Substitutions in a minibinder designed against bacterial 6-carboxy-5,6,7,8-tetrahydropterin synthase

Target sequence: MEKEVCTLTRVYRFSAAHRLHSPRYSDEENRRIFGKCNNPKGHGHDYYIEVTVTGNIDSETGMIVSVDYLDRVVKEIIDELDHKRLDIEVPYFMEFQPSGENIVKYLWLQLEQRIKGVKLFHLKLWETRDNYFEFFKEE

Starting binder sequence (63 residues): QSLSDLPSERFELDDYNYAIIYLDPETGEAWLHISSEEIIGDGFFEFYDTLDEAYEALEEYVR

A model of the two together, with the target as the first chain:
Amino acid sequence: MEKEVCTLTRVYRFSAAHRLHSPRYSDEENRRIFGKCNNPKGHGHDYYIEVTVTGNIDSETGMIVSVDYLDRVVKEIIDELDHKRLDIEVPYFMEFQPSGENIVKYLWLQLEQRIKGVKLFHLKLWETRDNYFEFFKEE
Amino acid sequence: QSLSDLPSERFELDDYNYAIIYLDPETGEAWLHISSEEIIGDGFFEFYDTLDEAYEALEEYVR
């Protein structure tokens, strides 16, 4: 018998600047590898994050989770990134390149710790119209 | 500090698209933020050495 799965996806937005740079590379290598993202003053994007959670439908409310609760948890986390220069203002990104891959992974790690009562199912982070990054854990 | 704490000016480009220019009054440096109230788009921030350069970039963008 097939198991029923219900998900809720909410979309959030934040804007952030970043610089991608490695001291192990020459200036020429950094420009070649990172392109516009190597600009010493930084460069930024409007990011859109699709947060997908799964859980049982509550028999009293008919919901997997309160939207207000989910929004509060997610917004608290993304507010720490919003209008920030990630590589110099966010401790995690002082250690890890603030690439789209590492940003979506960071969001997963933060959300996984904070969301209660439902399970984090999938993240999709749009950096531009042309590219997005997904993160999930296989079970 | 955060860009959102800086003095800024907002420009409505059309019904959905806008620009914000942020000024760092201590350095004279500026940022141009092109963005939208709509869903997924190509919104971006760019840094400029002066406010005038940010205004020039906005003019180029809307041309």
């Amino acid at each position: 018998m097939e198991k029923e799965v219900c998900t809720l996806t909410r979309v959030y937005r934040f804007s952030a600047a970043h610089r991608l740079h490695s001291p192990r590379y020459s200036d020429e290598e950094n420009r070649r590898i990172f392109g516009k993202c190597n600009n010493p003053k930084g460069h930024g994007h409007d990011y859109y994050i699709e947060v997908t959670v799964t859980g049982n439908i509550d028999s009293e409310t008919g919901m997997i989770v309160s939207v207000d609760y989910l929004d509060r948890v997610v917004k608290e986390i993304i507010d720490e990134l919003d209008h920030k220069r990630l590589d110099i203002e966010v401790p995690y990104f002082m250690e890890f390149q603030p690439s789209g891959e590492n940003i979506v992974k960071y969001l997963w790690l933060q959300l996984e710790q904070r969301i209660k009562g439902v399970k984090l199912f999938h993240l999709k982070l749009w950096e531009t119209r042309d590219n997005y990054f997904e993160f999930f854990k296989e079970e | 500090q955060s860009l959102s704490d800086l003095p800024s000016e907002r420009f409505e480009l059309d019904d959905y698209n806008y620009a914000i220019i942020y000024l760092d009054p201590e350095t004279g440096e500026a940022w141009l933020h092109i963005s939208s109230e709509e869903i997924i788009g190509d919104g971006f921030f760019e840094f400029y050495d002066t406010l005038d350069e940010a205004y020039e970039a906005l003019e180029e963008y809307v041309r």

The site spanned target strands bearing R13, G44, D46, Y48 and W126, and loops bearing K41, H83 and R129. The binder met it with its N-terminal loop, its second to fourth strands and the loop joining the third and fourth. All structures and binding outcomes here were computed, not measured. Each variant was built on and compared with the incumbent, the best design up to that point. Residues belong to the binder unless marked as the target's.

F45L altered a fourth-strand residue that lay against target S15, G44 and H83 and shared a backbone hydrogen bond with target G44. The variant was predicted to bind more tightly and became the incumbent. Leucine kept the backbone bond and traded target H83 for A16, while W31 reached target G42. Hydrogen bonds from Y18 and E46 to target R13 and H43 disappeared, so the benefit may have come from a closer fit of the smaller side chain.

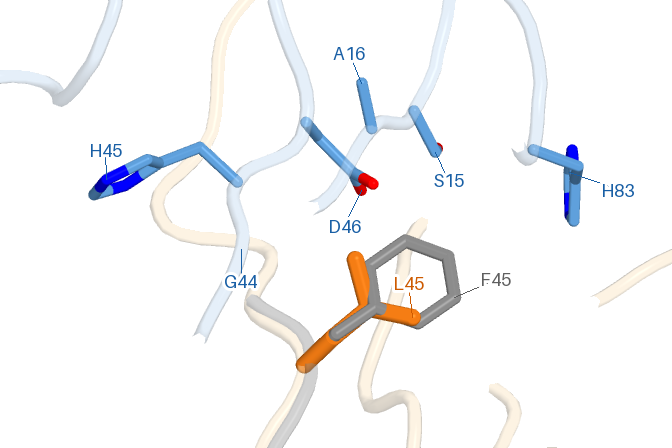
F45L near target S15, A16, G44 and H83, with the old side chain gray, the new one orange and target residues blue. These views use one predicted model apiece and draw its polar contacts as dashes; a bond that most other predictions lack is treated as absent in the text.

I40Y replaced a loop residue resting on target Y48. Tighter binding was predicted, and the substitution was kept. Tyrosine contacted target V11, Y48, E50 and W126 and hydrogen-bonded to target E50 and, through its backbone, Y48. Y18 regained its bond, although D42 lost a salt bridge to target R129. A ring with a polar tip probably suited this hydrophobic patch with an acid at its edge.

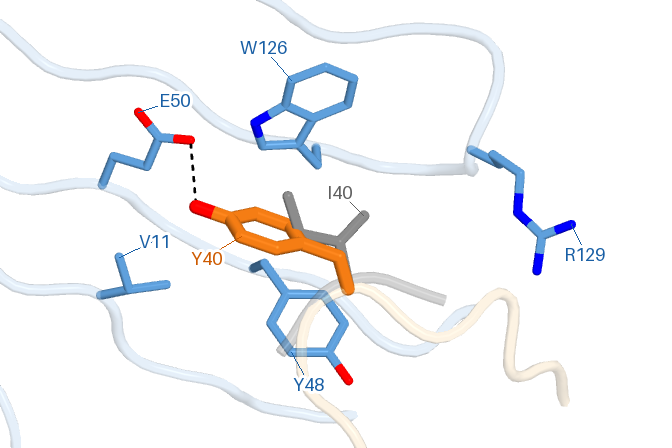
I40Y with target V11, Y48, E50, W126 and R129.

F47H changed a fourth-strand ring that leaned on target K41. This variant was predicted to bind much more weakly and was discarded. Histidine still touched the lysine, but W31 left target R85 and backbone bonds around the binder's loop rearranged. The smaller, more polar ring may have seated the binder differently, though the local contact did not explain so large a loss.

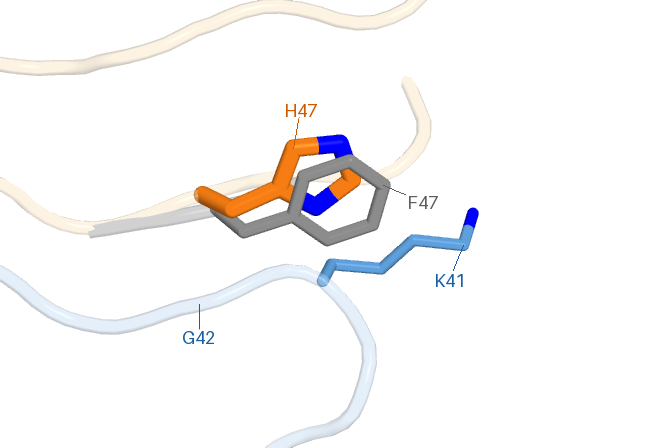
F47H with target K41 and G42.

G41A added a methyl group to a loop residue whose backbone hydrogen-bonded to target Y48. The variant was predicted to bind more tightly and took over as incumbent. Alanine lost that bond and only grazed target D46 and Y48, but neighboring D42 gained contact with target T128. Replacing a flexible glycine may have steadied the loop.

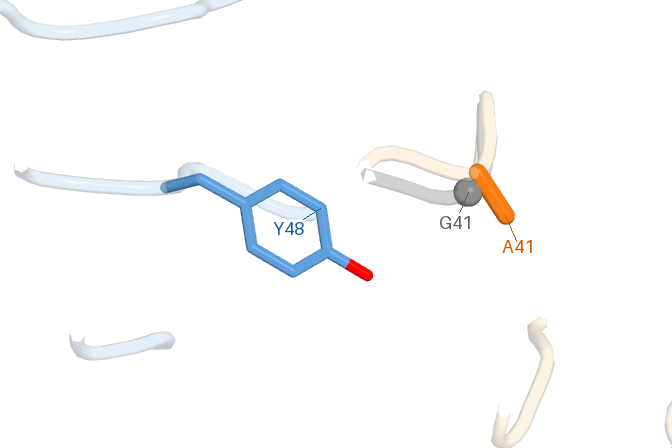
G41A beside target Y48.

E38S shortened another loop residue with a backbone bond to target Y48. Predicted binding weakened, so glutamate stayed. Serine preserved the bond, while Y18 lost its link to target R13. The removed charge may have complemented nearby basic residues, but no direct contact showed this.

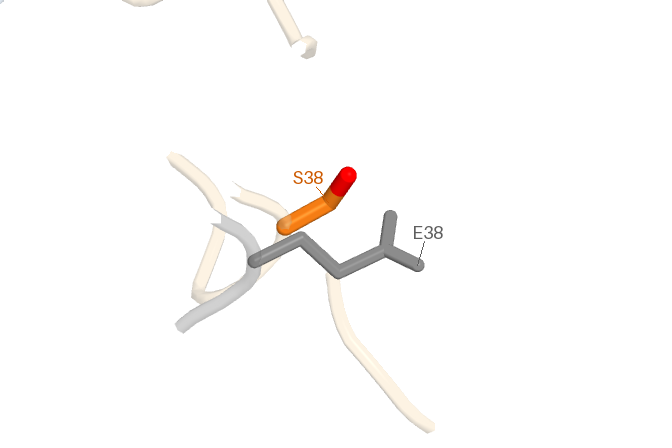
E38S, with no target residue near enough to be drawn.

Y18K replaced the second-strand tyrosine that hydrogen-bonded to target R13. The variant was predicted to bind more weakly and was dropped. Lysine found no stable partner, although E29 formed a salt bridge with target K41. A positive charge near an arginine was plausibly unfavorable, and may have mattered more than the hydrogen bond, which had come and gone in earlier variants.

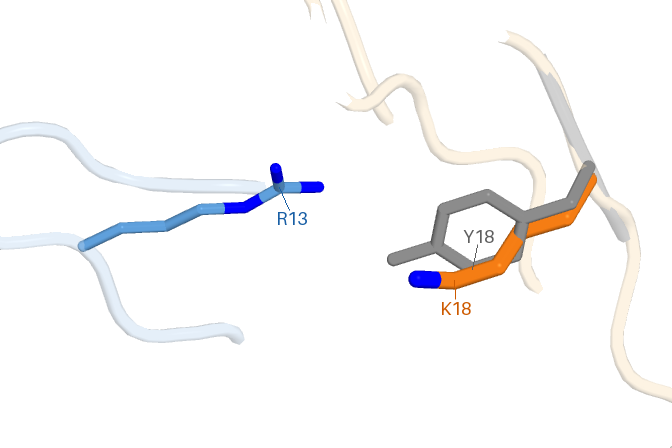
Y18K with target R13.

D42N neutralized a loop residue that sat against target T128 and R129 and hydrogen-bonded to the latter's backbone. Predicted binding was essentially unchanged, and aspartate was retained. Asparagine made the same contacts, suggesting that shape and hydrogen bonding mattered more here than charge.

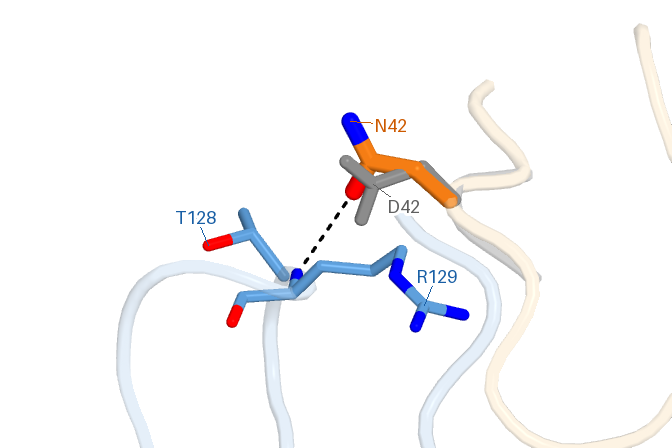
D42N with target T128 and R129.

S36W enlarged a third-strand residue whose backbone bonded to target R13. Much weaker binding was predicted, and the incumbent stood. Tryptophan lost that bond and merely brushed target Y48. I39 left target V11 and Y40 lost its backbone bond to target Y48, while contacts around target K41 reshuffled. The bulky ring probably displaced the adjoining loop.

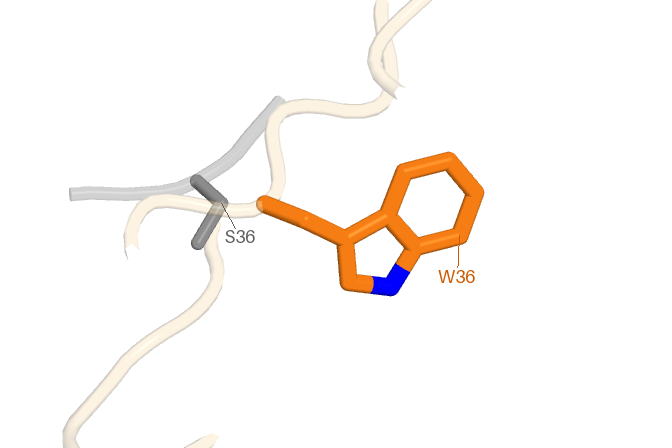
S36W, with no target residue within drawing range.

In L3I+I20V+E37D+I39P, the original L3 lay against target H83 and shared a backbone bond with it, I39 touched target V11 and Y48, and I20 and E37 had no lasting target contacts. The combination was predicted to bind more tightly, and all four substitutions were carried forward. I3 kept the old contacts and added target R85, P39 only skimmed target Y48, and V20 and D37 still had no partners. E29 replaced D49 in a salt bridge with target K41. Better N-terminal packing or a loop stiffened by proline could have helped, but no substitution was isolated.

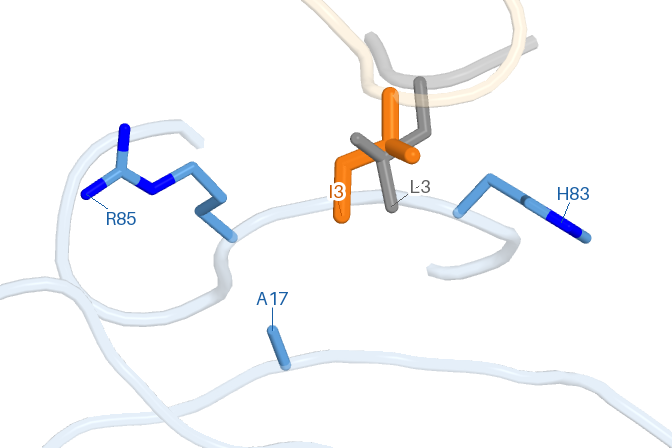
L3I with target A17, H83 and R85.

S2I+I3F+F44M+L45V altered both the N-terminal loop and the fourth strand. S2 had touched target K84 and hydrogen-bonded to target E89, I3 had engaged target H83 and R85, F44 had grazed target G44 to D46, and L45 had packed and bonded with target G44. The variant was predicted to bind far more weakly and was rejected. I2 reached target R85 and I88 but lacked serine's side-chain bond, and F3 lost its backbone bond and target R85. M44 and V45 changed little locally, yet Y22, W31 and G43 lost their links to target H83, R85 and D46, respectively. Larger N-terminal side chains may have pried the surfaces apart, though the cause could not be assigned.

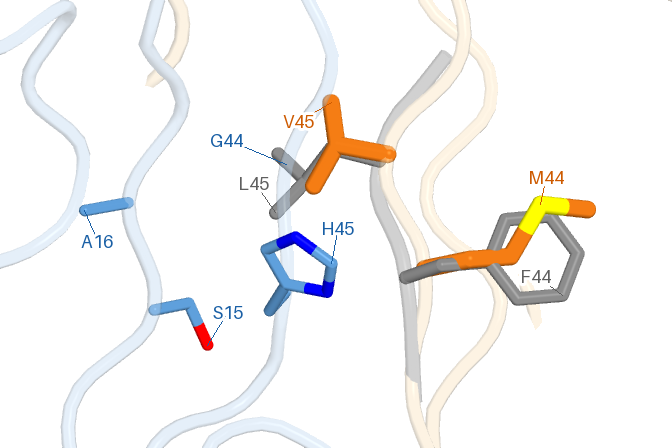
L45V and F44M with target S15, A16, G44 and H45.

S2Y changed only the serine that touched target K84 and bonded to target E89 through both backbone and side chain. Binding was predicted to be weaker, and serine remained. Tyrosine lay against target E89 and kept just the backbone bond, while I3 and W31 both left target R85. A short side chain apparently placed its hydroxyl where a long one could not.

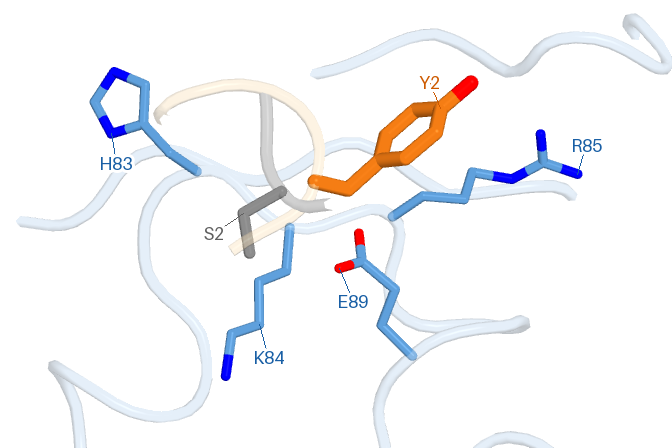
S2Y with target H83, K84, R85 and E89.

D42N was tried again on the newer incumbent, where aspartate still engaged target T128 and R129. The variant was predicted to bind about as tightly and was not adopted. Asparagine again reproduced the contacts, supporting the inference that the charge was dispensable.

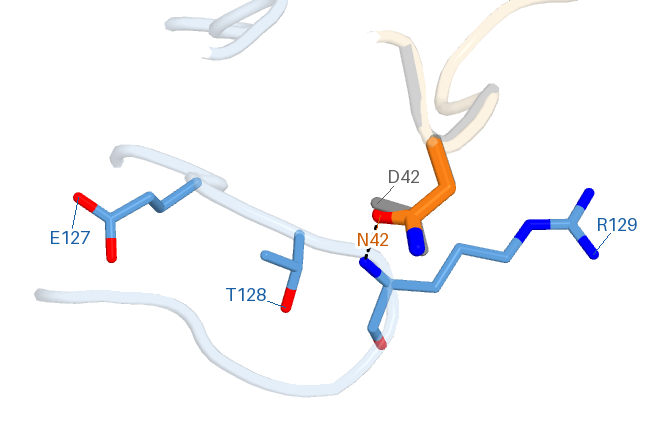
D42N with target E127, T128 and R129.

P39L+A41S+L45I+E46R replaced P39 and A41, which both skimmed target Y48, along with L45 on target G44 and E46, which hydrogen-bonded to target H43. Predicted binding was much weaker, and none was kept. L39 packed against target Y48, S41 bonded to it, I45 held its contacts and F47 gained new ones. However, R46 lost the histidine bond, and S2, I3 and W31 each lost an interaction. Charge reversal near target K36 and H43 was one possible cause, but the effects were not separable.

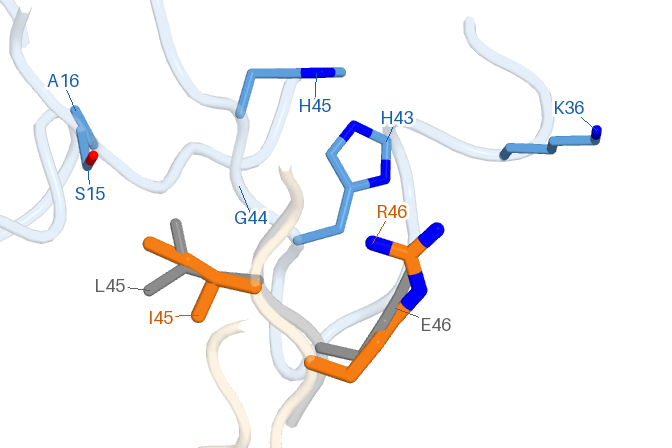
L45I and E46R with target S15, A16, K36, H43, G44 and H45.

D42I put a hydrophobic residue where aspartate had met target T128 and bonded to the backbone of target R129. The variant was predicted to bind much more weakly and was set aside. Isoleucine hardly reached the arginine, and the backbone bond to target Y48 shifted from Y40 to A41. Given the tolerance for asparagine, the position likely needed a compact hydrogen-bonding side chain.

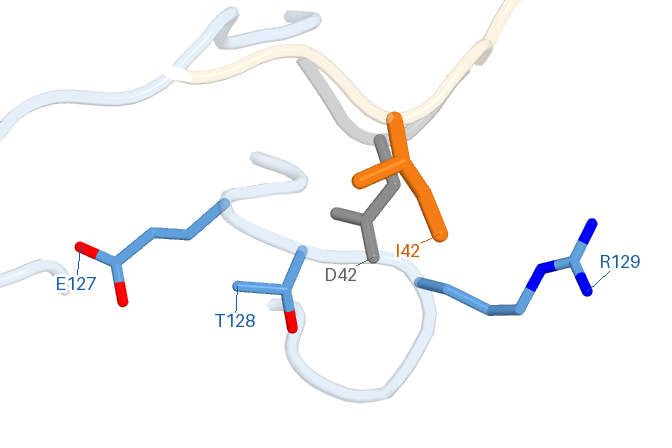
D42I with target E127, T128 and R129.

I34N+S36L+Y40L+D42Y changed I34, in light contact with target D46; S36, bonded to target R13; Y40, on the patch around target Y48; and D42, at target T128 and R129. Far weaker binding was predicted, and the incumbent was unchanged. The binder could not be placed reliably, so its new contacts were unknown. Disturbing several anchors together probably undid the fit, with no single substitution identifiable as the cause.

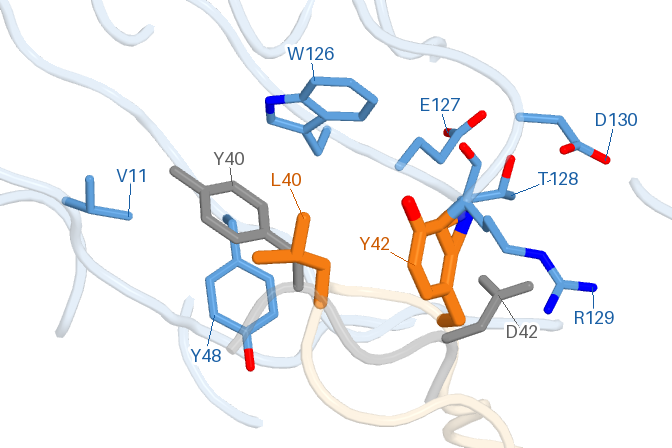
D42Y and Y40L with target V11, Y48, W126 and E127 to D130.

L45I alone moved the branch point of the side chain on target G44, whose backbone was bonded to that of L45. The variant was predicted to bind more weakly, so leucine stayed. Isoleucine kept both interactions and added target S15 and A16, but S2 lost its side-chain bond to target E89, W31 left target G42, and D49 replaced E29 at target K41. Branching next to the backbone may have shifted the binder despite the added local packing.

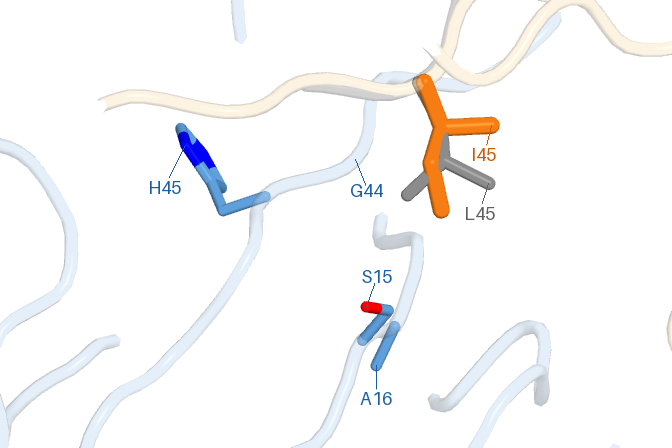
L45I with target S15, A16, G44 and H45.

The best design carried L3I+I20V+E37D+I39P+I40Y+G41A+F45L. It was predicted to bind much more tightly than the starting binder, with a confidently modelled interface.

Final binder sequence: QSISDLPSERFELDDYNYAVIYLDPETGEAWLHISSDEPYADGFLEFYDTLDEAYEALEEYVR

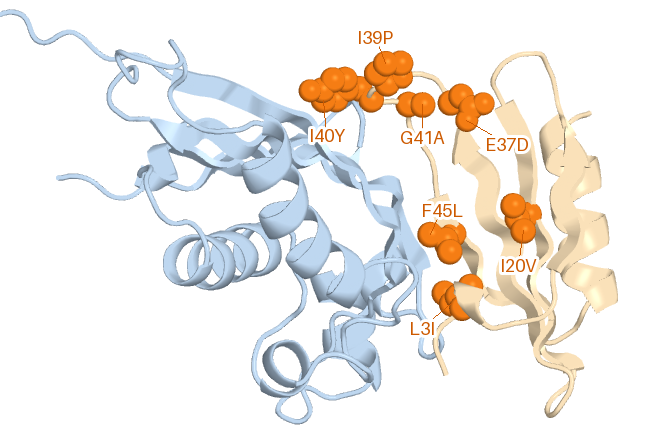
The final complex, with the target pale blue, the binder pale orange and side chains that differ from the start as orange spheres.

For this target, the predictions favored backbone pairing of binder positions 43 and 45 with target D46 and G44, flanked by hydrogen bonds from H33, S35 and S36 to target D46 or R13. They favored tyrosine at 40 for the patch formed by target V11, Y48, E50 and W126, alanine over glycine at 41, and aspartate or asparagine at 42. Leucine was preferred to phenylalanine or isoleucine at 45, and phenylalanine to histidine at 47. At the other end, serine at 2 bonded to target E89, while I3, Y22 and W31 held the target loop around H83 and R85. The predictions argued against bulk at 2 and 36, a hydrophobic side chain at 42, lysine at 18 and serine in place of E38.